Researcher: The target is a bacterial protein of the endonuclease/exonuclease/phosphatase family: MMVVNIHAVNFSLGVDVYSKQLLPIGDQIAHHSGPVIMAGDFNAWSRRRMNALYRFAREMSLRQVRFTDDQRRRAFGRPLDFVFYRGLNVSEASVLVTRASDHNPLLVEFSPGKPDK

The starting nanobody, numbered sequentially along its chain, is: QVQLQESGGGLVQAGGSLRLSCAASGSISSGIAMGWYRQAPGKQRELVAVIKGAETDYADSVKGRFTISRDNAKNTVYLQMDSLRPEDTAVYYCNAQYLRPPRIQYWGQGTQVTVSS

Predicted complex (target, then binder):
């Protein structure tokens, strides 16, 4: 199983710089045959950044964890934190509301992929 | 500390134009994200447009009619509103925020825009 922790730096020279930060991660994920979790602060505050992130996730065969009552911290109406995965089943996903950080913690429970998944 | 002052609101006929200004005072980084929100009576406040550096984003309802721009020398952000419609009637709020921790936000007092049919 591969786990990727993302902290996207927002010095905002544009979407091209944002997309280039994903390339070396994509090379590692593309060569991995087992389960993958990719999570962290993706700083996708604009439509163009969100589109770049979703395209990357699709190309890596990653799915996004969906949160009921999504209380993730947002910038301009878009969540900053994401959990992407491959080769696992999501059994629980929640956002813990806190004052201890400028981001709310994400709690995700995975189960192993079944032979038919 | 940052203070935001909007101006340029008023009454305008449908199909008309207005230009809103938001002057920022205090210590402000040129890399701060700035934008406009609006709130009509009985409705939730919604994002209209945002600018950070040269990167912009717009709500779908205003794309192609509104243009956000920024004059860094004056610490002022502008919203050019063309082809105004009665549904654009709202209080328009300037917003500034840092997209890195602690992610502090600043709000203006608002300026009324009224579009008559």
């Amino acid at each position: 199983m591969m786990v990727v922790n993302i902290h996207a730096v927002n010095f905002s020279l544009g979407v091209d710089v944002y997309s280039k930060q994903l390339l070396p991660i994509g090379d590692q994920i593309a060569h991995h045959s087992g389960p993958v979790i990719m999570a962290g602060d993706f700083n996708a505050w604009s439509r163009r950044r969100m589109n770049a992130l979703y395209r990357f996730a699709r190309e890596m065969s990653l799915r996004q964890v969906r949160f009921t009552d999504d209380q993730r911290r947002r910038a301009f109406g878009r969540p900053l934190d994401f959990v992407f995965y491959r080769g696992l089943n999501v059994s629980e996903a929640s956002v813990l509301v806190t004052r201890a950080s400028d981001h709310n913690p994400l709690l995700v429970e995975f189960s192993p992929g079944k032979p038919d998944k | 500390q940052v203070q935001l002052q909007e101006s340029g609101g008023g009454l305008v006929q449908a199909g008309g134009s207005l230009r809103l200004s938001c002057a920022a005072s205090g210590s402000i980084s040129s890399g701060i994200a700035m934008g406009w929100y609006r709130q009509a009576p009985g409705k939730q406040r919604e994002l209209v447009a945002v600018i950070k550096g040269a990167e912009t984003d717009y709500a779908d309802s205003v794309k192609g009619r509104f243009t956000i721009s920024r004059d860094n020398a004056k610490n002022t952000v502008y919203l050019q509103m063309d082809s105004l419609r009665p549904e654009d009637t709202a209080v328009y709020y300037c917003n500034a925020q840092y997209l890195r921790p602690p992610r502090i936000q600043y709000w203006g007092q608002g300026t009324q825009v009224t579009v008559s049919s």

Modeller: Every structure and outcome here is predicted, and none rests on a binding measurement.

Researcher: The binder's Arg103, in CDR3, has no assignable contacts, since the starting design lacks a reliable pose. Would ordering Arg103Glu give me a better predicted binder?

Modeller: No, a worse one. The charge-reversed mutant has no reliable pose either, so contacts cannot explain why.

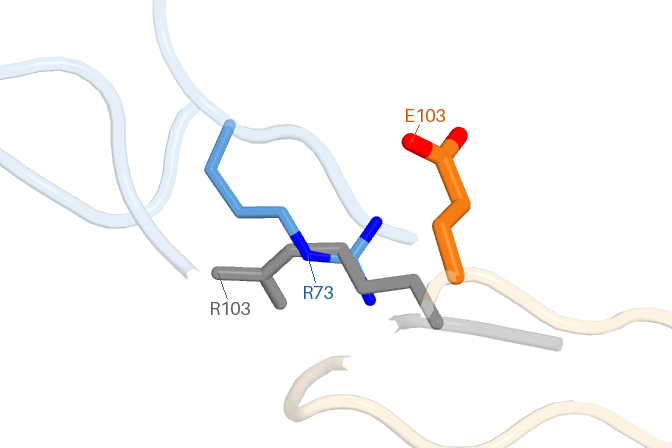
Arg103Glu near target Arg73, with the old binder laid onto the new pose, the old side chain gray, the new orange and target residues blue. In every panel, a dashed line is a polar contact in that particular model; the description keeps to bonds found in a majority of the models.

Researcher: Is Leu99Tyr, also in the unplaced CDR3, expected to bind worse than the start?

Modeller: Yes, worse. Its placement stays uncertain, offering no structural reason, and the start remains the baseline.

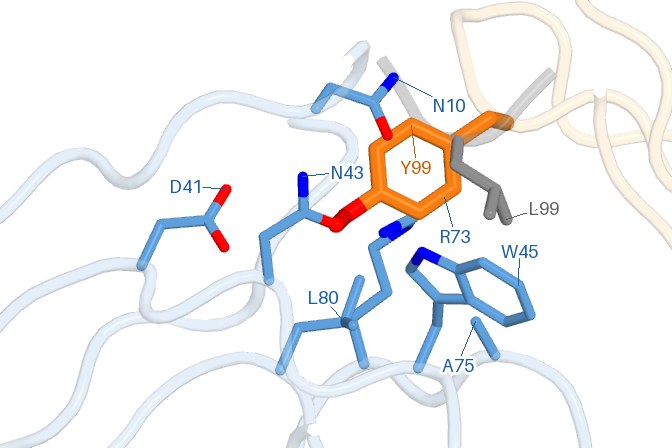
Leu99Tyr with target residues including Trp45, Arg73 and Ala75.

Researcher: Lys52 in CDR2 likewise has no clear partner. Does Lys52Ser bind more tightly or loosely in the predictions?

Modeller: More tightly, and it becomes the baseline. A credible pose emerges, with Ser52 against target Trp45. A long, positive side chain probably suits this aromatic patch poorly.

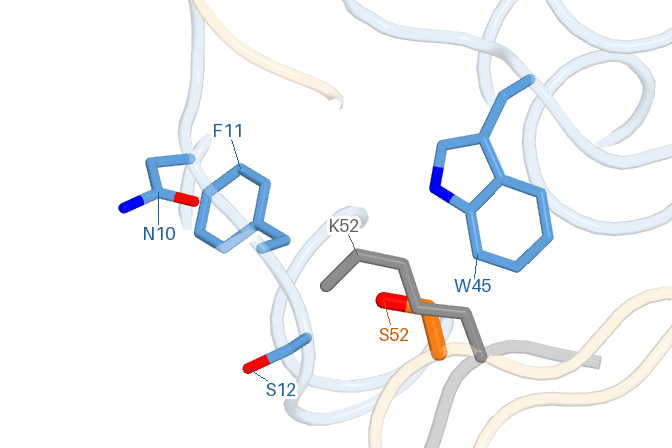
Lys52Ser with target Asn10, Phe11, Ser12 and Trp45.

Researcher: True or false: Ser52Val, changing that contact with target Trp45, weakens predicted binding.

Modeller: False, it is predicted to strengthen it, and is carried forward. Val52 touches target Phe11, Ser12, Trp45 and Phe76, so a small branched hydrophobe seems to fill the patch better. Binder Leu99 trades target Trp45 for Phe11 and Phe76, and its backbone hydrogen-bonds to target Arg73. Binder Tyr37 and Val50 lose touch with target Phe76 and Trp45, respectively.

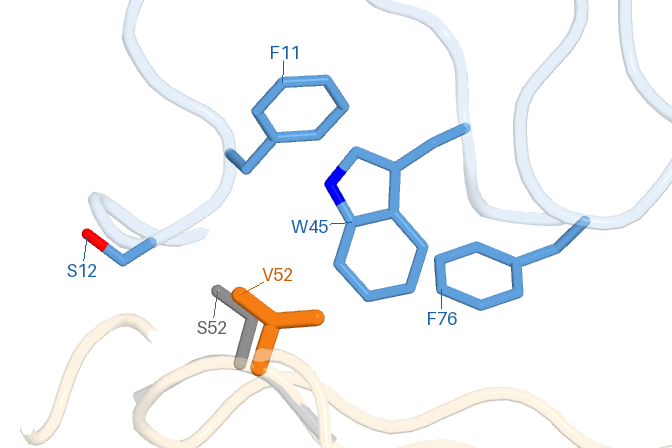
Ser52Val with target Phe11, Ser12, Trp45 and Phe76.

Researcher: In CDR2, Val50 rests on target Phe76, and Tyr58's backbone hydrogen-bonds to target Arg47. Binder Glu55 lies against target Gly14, Trp45 and Arg49, with a hydrogen bond to Ser46 and a salt bridge to Arg49. Do Val50Leu, Glu55Ser and Tyr58Phe together improve computed affinity?

Modeller: No, it is computed to be far poorer, with no dependable pose. Losing the salt bridge may contribute, but the three effects cannot be separated.

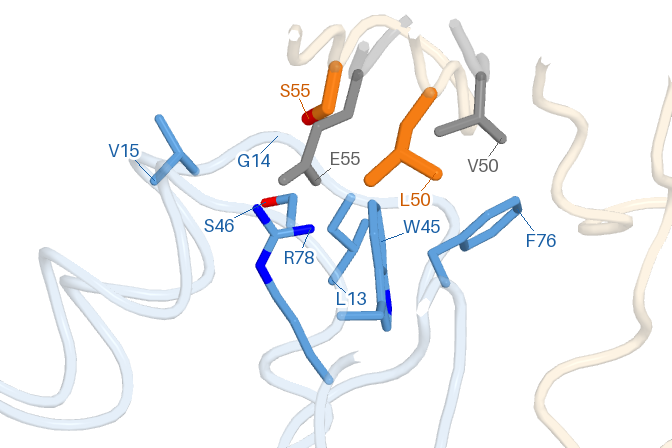
Glu55Ser and Val50Leu with target residues including Trp45, Ser46 and Phe76.

Researcher: Would ordering Glu55Leu, Tyr58Ala and Leu99Phe give a better predicted binder? They alter two of those CDR2 sites and the leucine on target Phe11 and Phe76.

Modeller: No, a far worse one, which cannot be placed reliably. Lost polar bonds are a possible cause, though this mutant isolates no substitution.

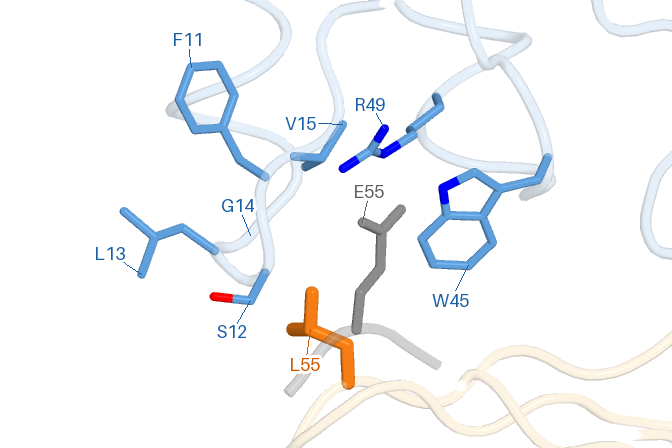
Glu55Leu in the triple mutant, with target residues including Gly14, Trp45 and Arg49.

Researcher: Is Glu55Leu alone, replacing the partner of target Ser46 and Arg49, expected to bind worse?

Modeller: Yes, far worse. It suffices to unsettle the pose, probably because leucine offers similar bulk but neither the hydrogen bond nor the charge.

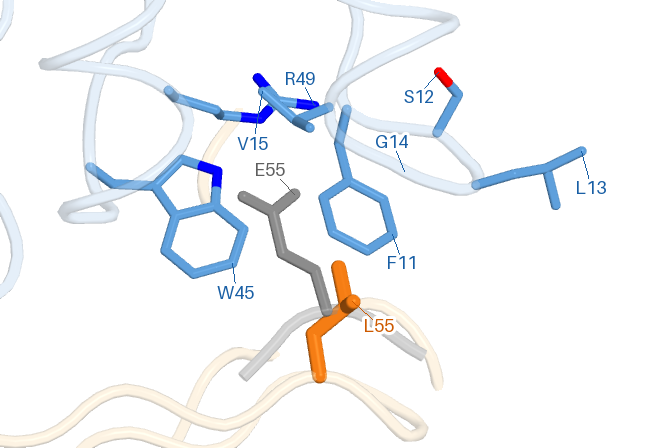
Glu55Leu alone, with target residues including Gly14, Trp45 and Arg49.

Researcher: Asp57 in CDR2 touches target Ser46, hydrogen-bonds to the backbone of target Arg47, and forms salt bridges with Arg47 and Arg78. Is Asp57Glu modelled as tighter or looser?

Modeller: Looser. Both salt bridges survive, but the Ser46 contact and backbone bond go, and binder Glu55 leaves target Gly14. The extra methylene apparently spoils the close fit.

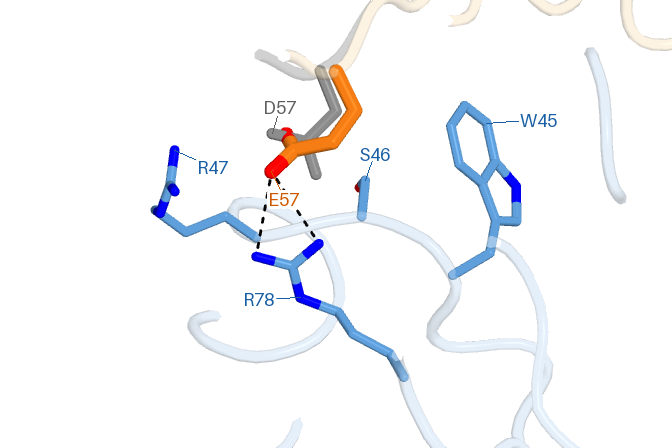
Asp57Glu with target Trp45, Ser46, Arg47 and Arg78.

Researcher: True or false: Glu55Asp, shortening the acid paired with target Arg49, weakens predicted binding.

Modeller: True. Asp55 keeps target Trp45 and Ser46, but loses Gly14 and Arg49 and pairs with Arg48 instead. Reach seems to matter along with charge.

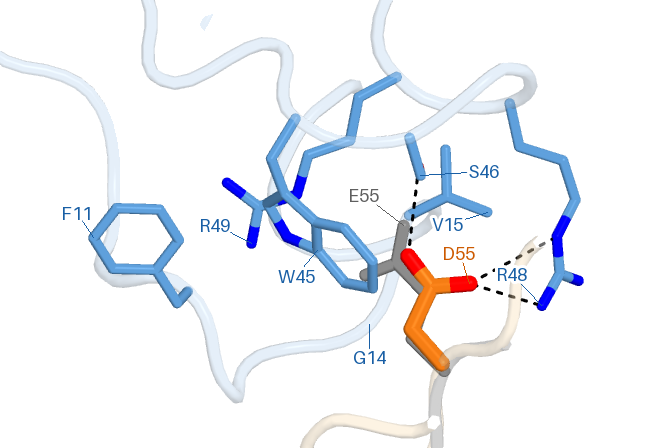
Glu55Asp with target residues including Trp45, Ser46, Arg48 and Arg49.

Researcher: Arg100 in CDR3 makes no lasting contact with the target. Does Arg100Lys improve computed affinity?

Modeller: No, it comes out about equal, so the baseline keeps arginine. Lysine finds no consistent partner either and preserves the charge, which probably explains the indifference.

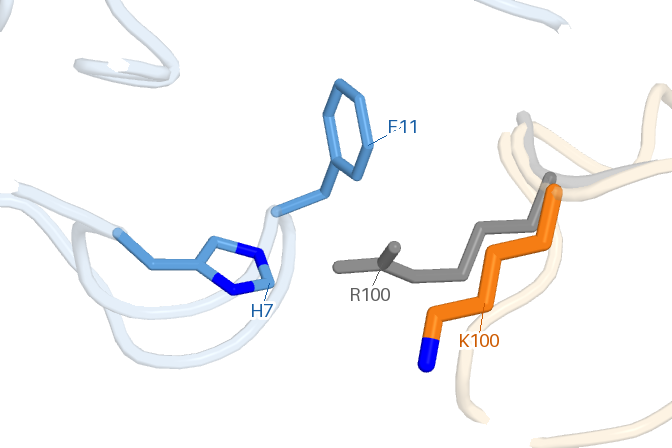
Arg100Lys with target His7 and Phe11.

Researcher: Would ordering Val50Lys, replacing the valine on target Phe76, give a better predicted binder?

Modeller: No, a far worse one, without a trustworthy pose. Burying a charge against that aromatic ring is likely costly.

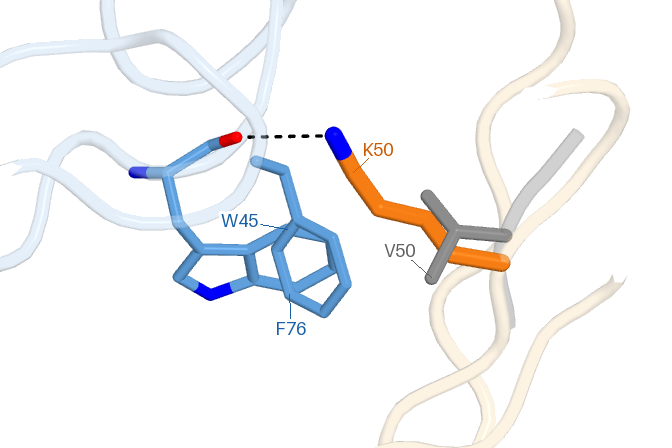
Val50Lys with target Trp45 and Phe76.

Researcher: Is Asp57Gln, at the acid bridging target Arg47 and Arg78, expected to bind worse?

Modeller: Yes, far worse. Gln57 retains the contact with target Ser46 and the bond to Arg47's backbone, but neither salt bridge. Since glutamate does less harm here, negative charge appears important beside these arginines.

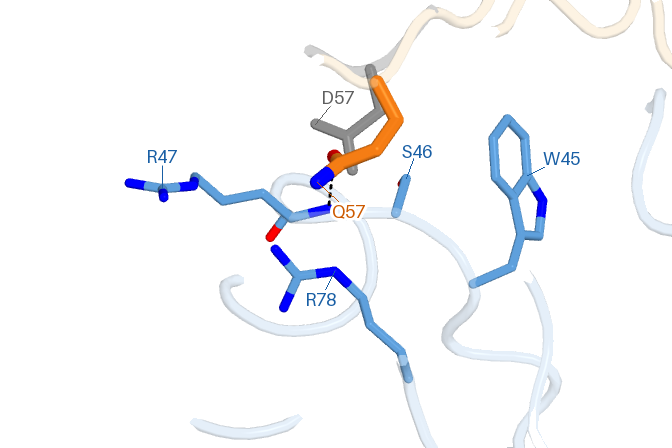
Asp57Gln with target Trp45, Ser46, Arg47 and Arg78.

Researcher: Gly53 in CDR2 only grazes target Ser12, while binder Glu55 and Asp57 hold the target's arginines. Do Gly53Ala, Glu55Val and Asp57Asn together improve computed affinity?

Modeller: No, it comes out far poorer, and the pose becomes uncertain. Neutralizing both acids is the likely cause, while alanine's share is unknown.

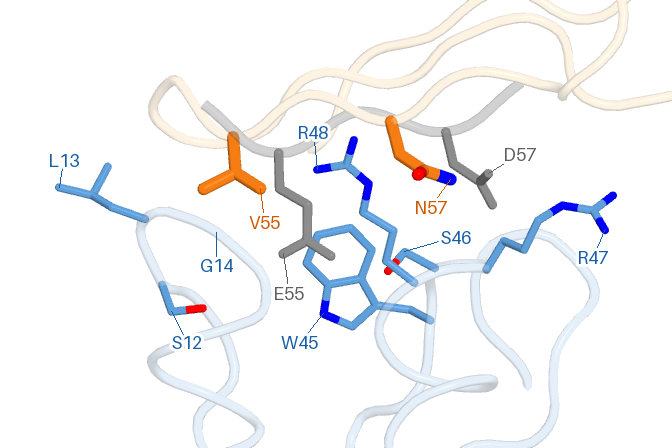
Glu55Val and Asp57Asn with target residues including Trp45, Ser46 and Arg47.

Researcher: Is Glu55Tyr, putting a ring where the acid meets target Trp45 and Arg49, modelled as tighter or looser?

Modeller: Far looser, with no convincing placement. An aromatic ring and hydroxyl apparently cannot stand in for the carboxylate.

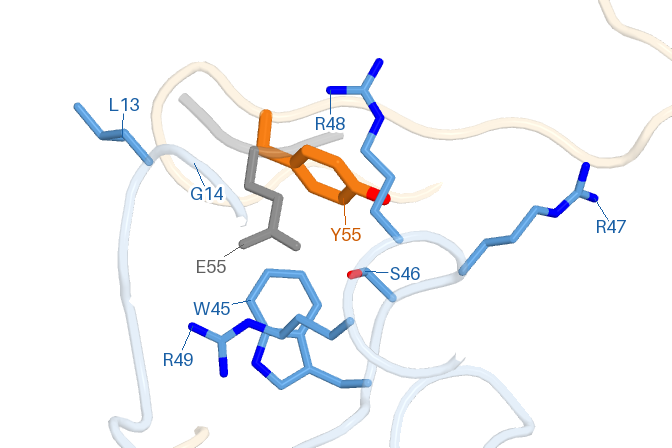
Glu55Tyr with target residues including Trp45, Ser46 and Arg49.

Researcher: Ala33 in CDR1 brushes target Phe76. In CDR3, Leu99 contacts target Phe11, Phe76 and Arg73, and Pro101 rests on target Asp102. True or false: combining Ala33Gly, Leu99Phe and Pro101Arg weakens predicted binding.

Modeller: False, predicted binding strengthens, and this becomes the baseline. Gly33 still only brushes Phe76. Phe99 nestles among target Phe11, Trp45, Ala75 and Phe76 without the backbone bond to Arg73, and Arg101 adds a salt bridge to target Asp102.

Elsewhere, binder Val50 regains target Trp45, Glu55 reaches target Val15, and Gln97 hydrogen-bonds to target Phe76's backbone, while Asp57 loses its bridge to target Arg78. Fuller aromatic packing and the new charge pair plausibly help, but no single substitution can be credited.

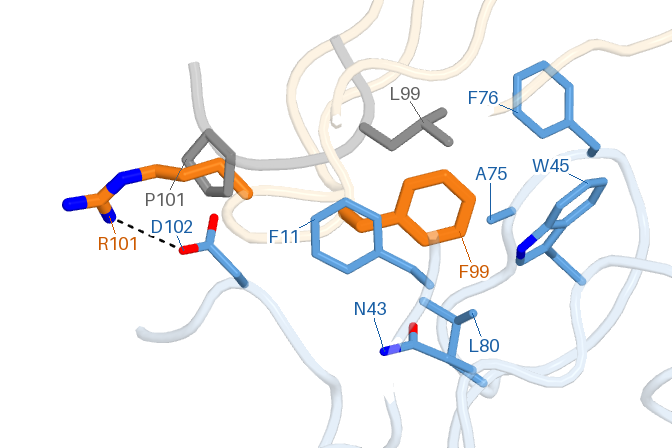
Leu99Phe and Pro101Arg with target residues including Phe11, Trp45, Phe76 and Asp102.

Researcher: Does Gly33Leu, enlarging the residue that skims target Phe76, improve computed affinity over this baseline?

Modeller: No, it comes out far poorer. Leu33 meets target Phe11 and Phe76, and the bonds from binder Asp57 to target Arg78 and from position 99 to target Arg73 return. However, binder Gln97 loses both its packing and its hydrogen bond with Phe76, and Glu55 leaves target Val15. The bulk may crowd out a better arrangement.

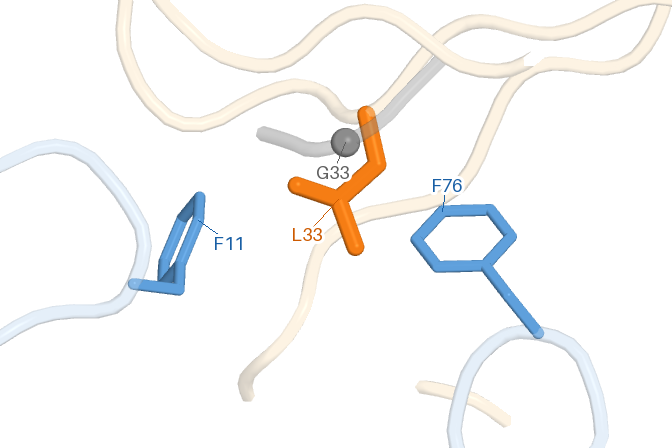
Gly33Leu with target Phe11 and Phe76.

Researcher: Which design is best overall?

Modeller: The one carrying Ala33Gly, Lys52Val, Leu99Phe and Pro101Arg. It is predicted to bind far better than the start, with moderate confidence in its interface: QVQLQESGGGLVQAGGSLRLSCAASGSISSGIGMGWYRQAPGKQRELVAVIVGAETDYADSVKGRFTISRDNAKNTVYLQMDSLRPEDTAVYYCNAQYFRRPRIQYWGQGTQVTVSS

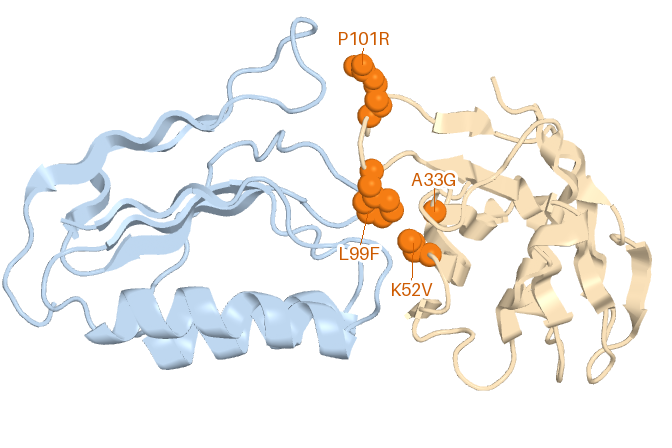
The final complex, with the target pale blue, the binder pale orange and side chains differing from the start as orange spheres.

Researcher: What does this target want from a binder?

Modeller: The predictions favor hydrophobic side chains on the target's Phe11, Trp45 and Phe76 patch, supplied by binder Leu47, Val50, Val52 and Phe99, with Gln97 bonding to the target backbone.

Beside that patch, they favor two acids of particular lengths: Glu55 for target Ser46 and Arg49, and Asp57 for target Ser46 and Arg47's backbone. In the final model, the salt bridge to Arg47 comes from binder Asp60, so Asp57's charge may help through broader attraction. In CDR3, Arg101 pairs with target Asp102, and binder Pro102 and Arg103 lie against target Arg73 and Asp102, while position 100 accepts arginine or lysine.

They disfavor lysine at binder positions 50 and 52, leucine's bulk at 33, and neutralizing or resizing either acid. Tyrosine at 99 and glutamate at 103 also fare worse, though that evidence comes only from the starting design, whose pose is uncertain.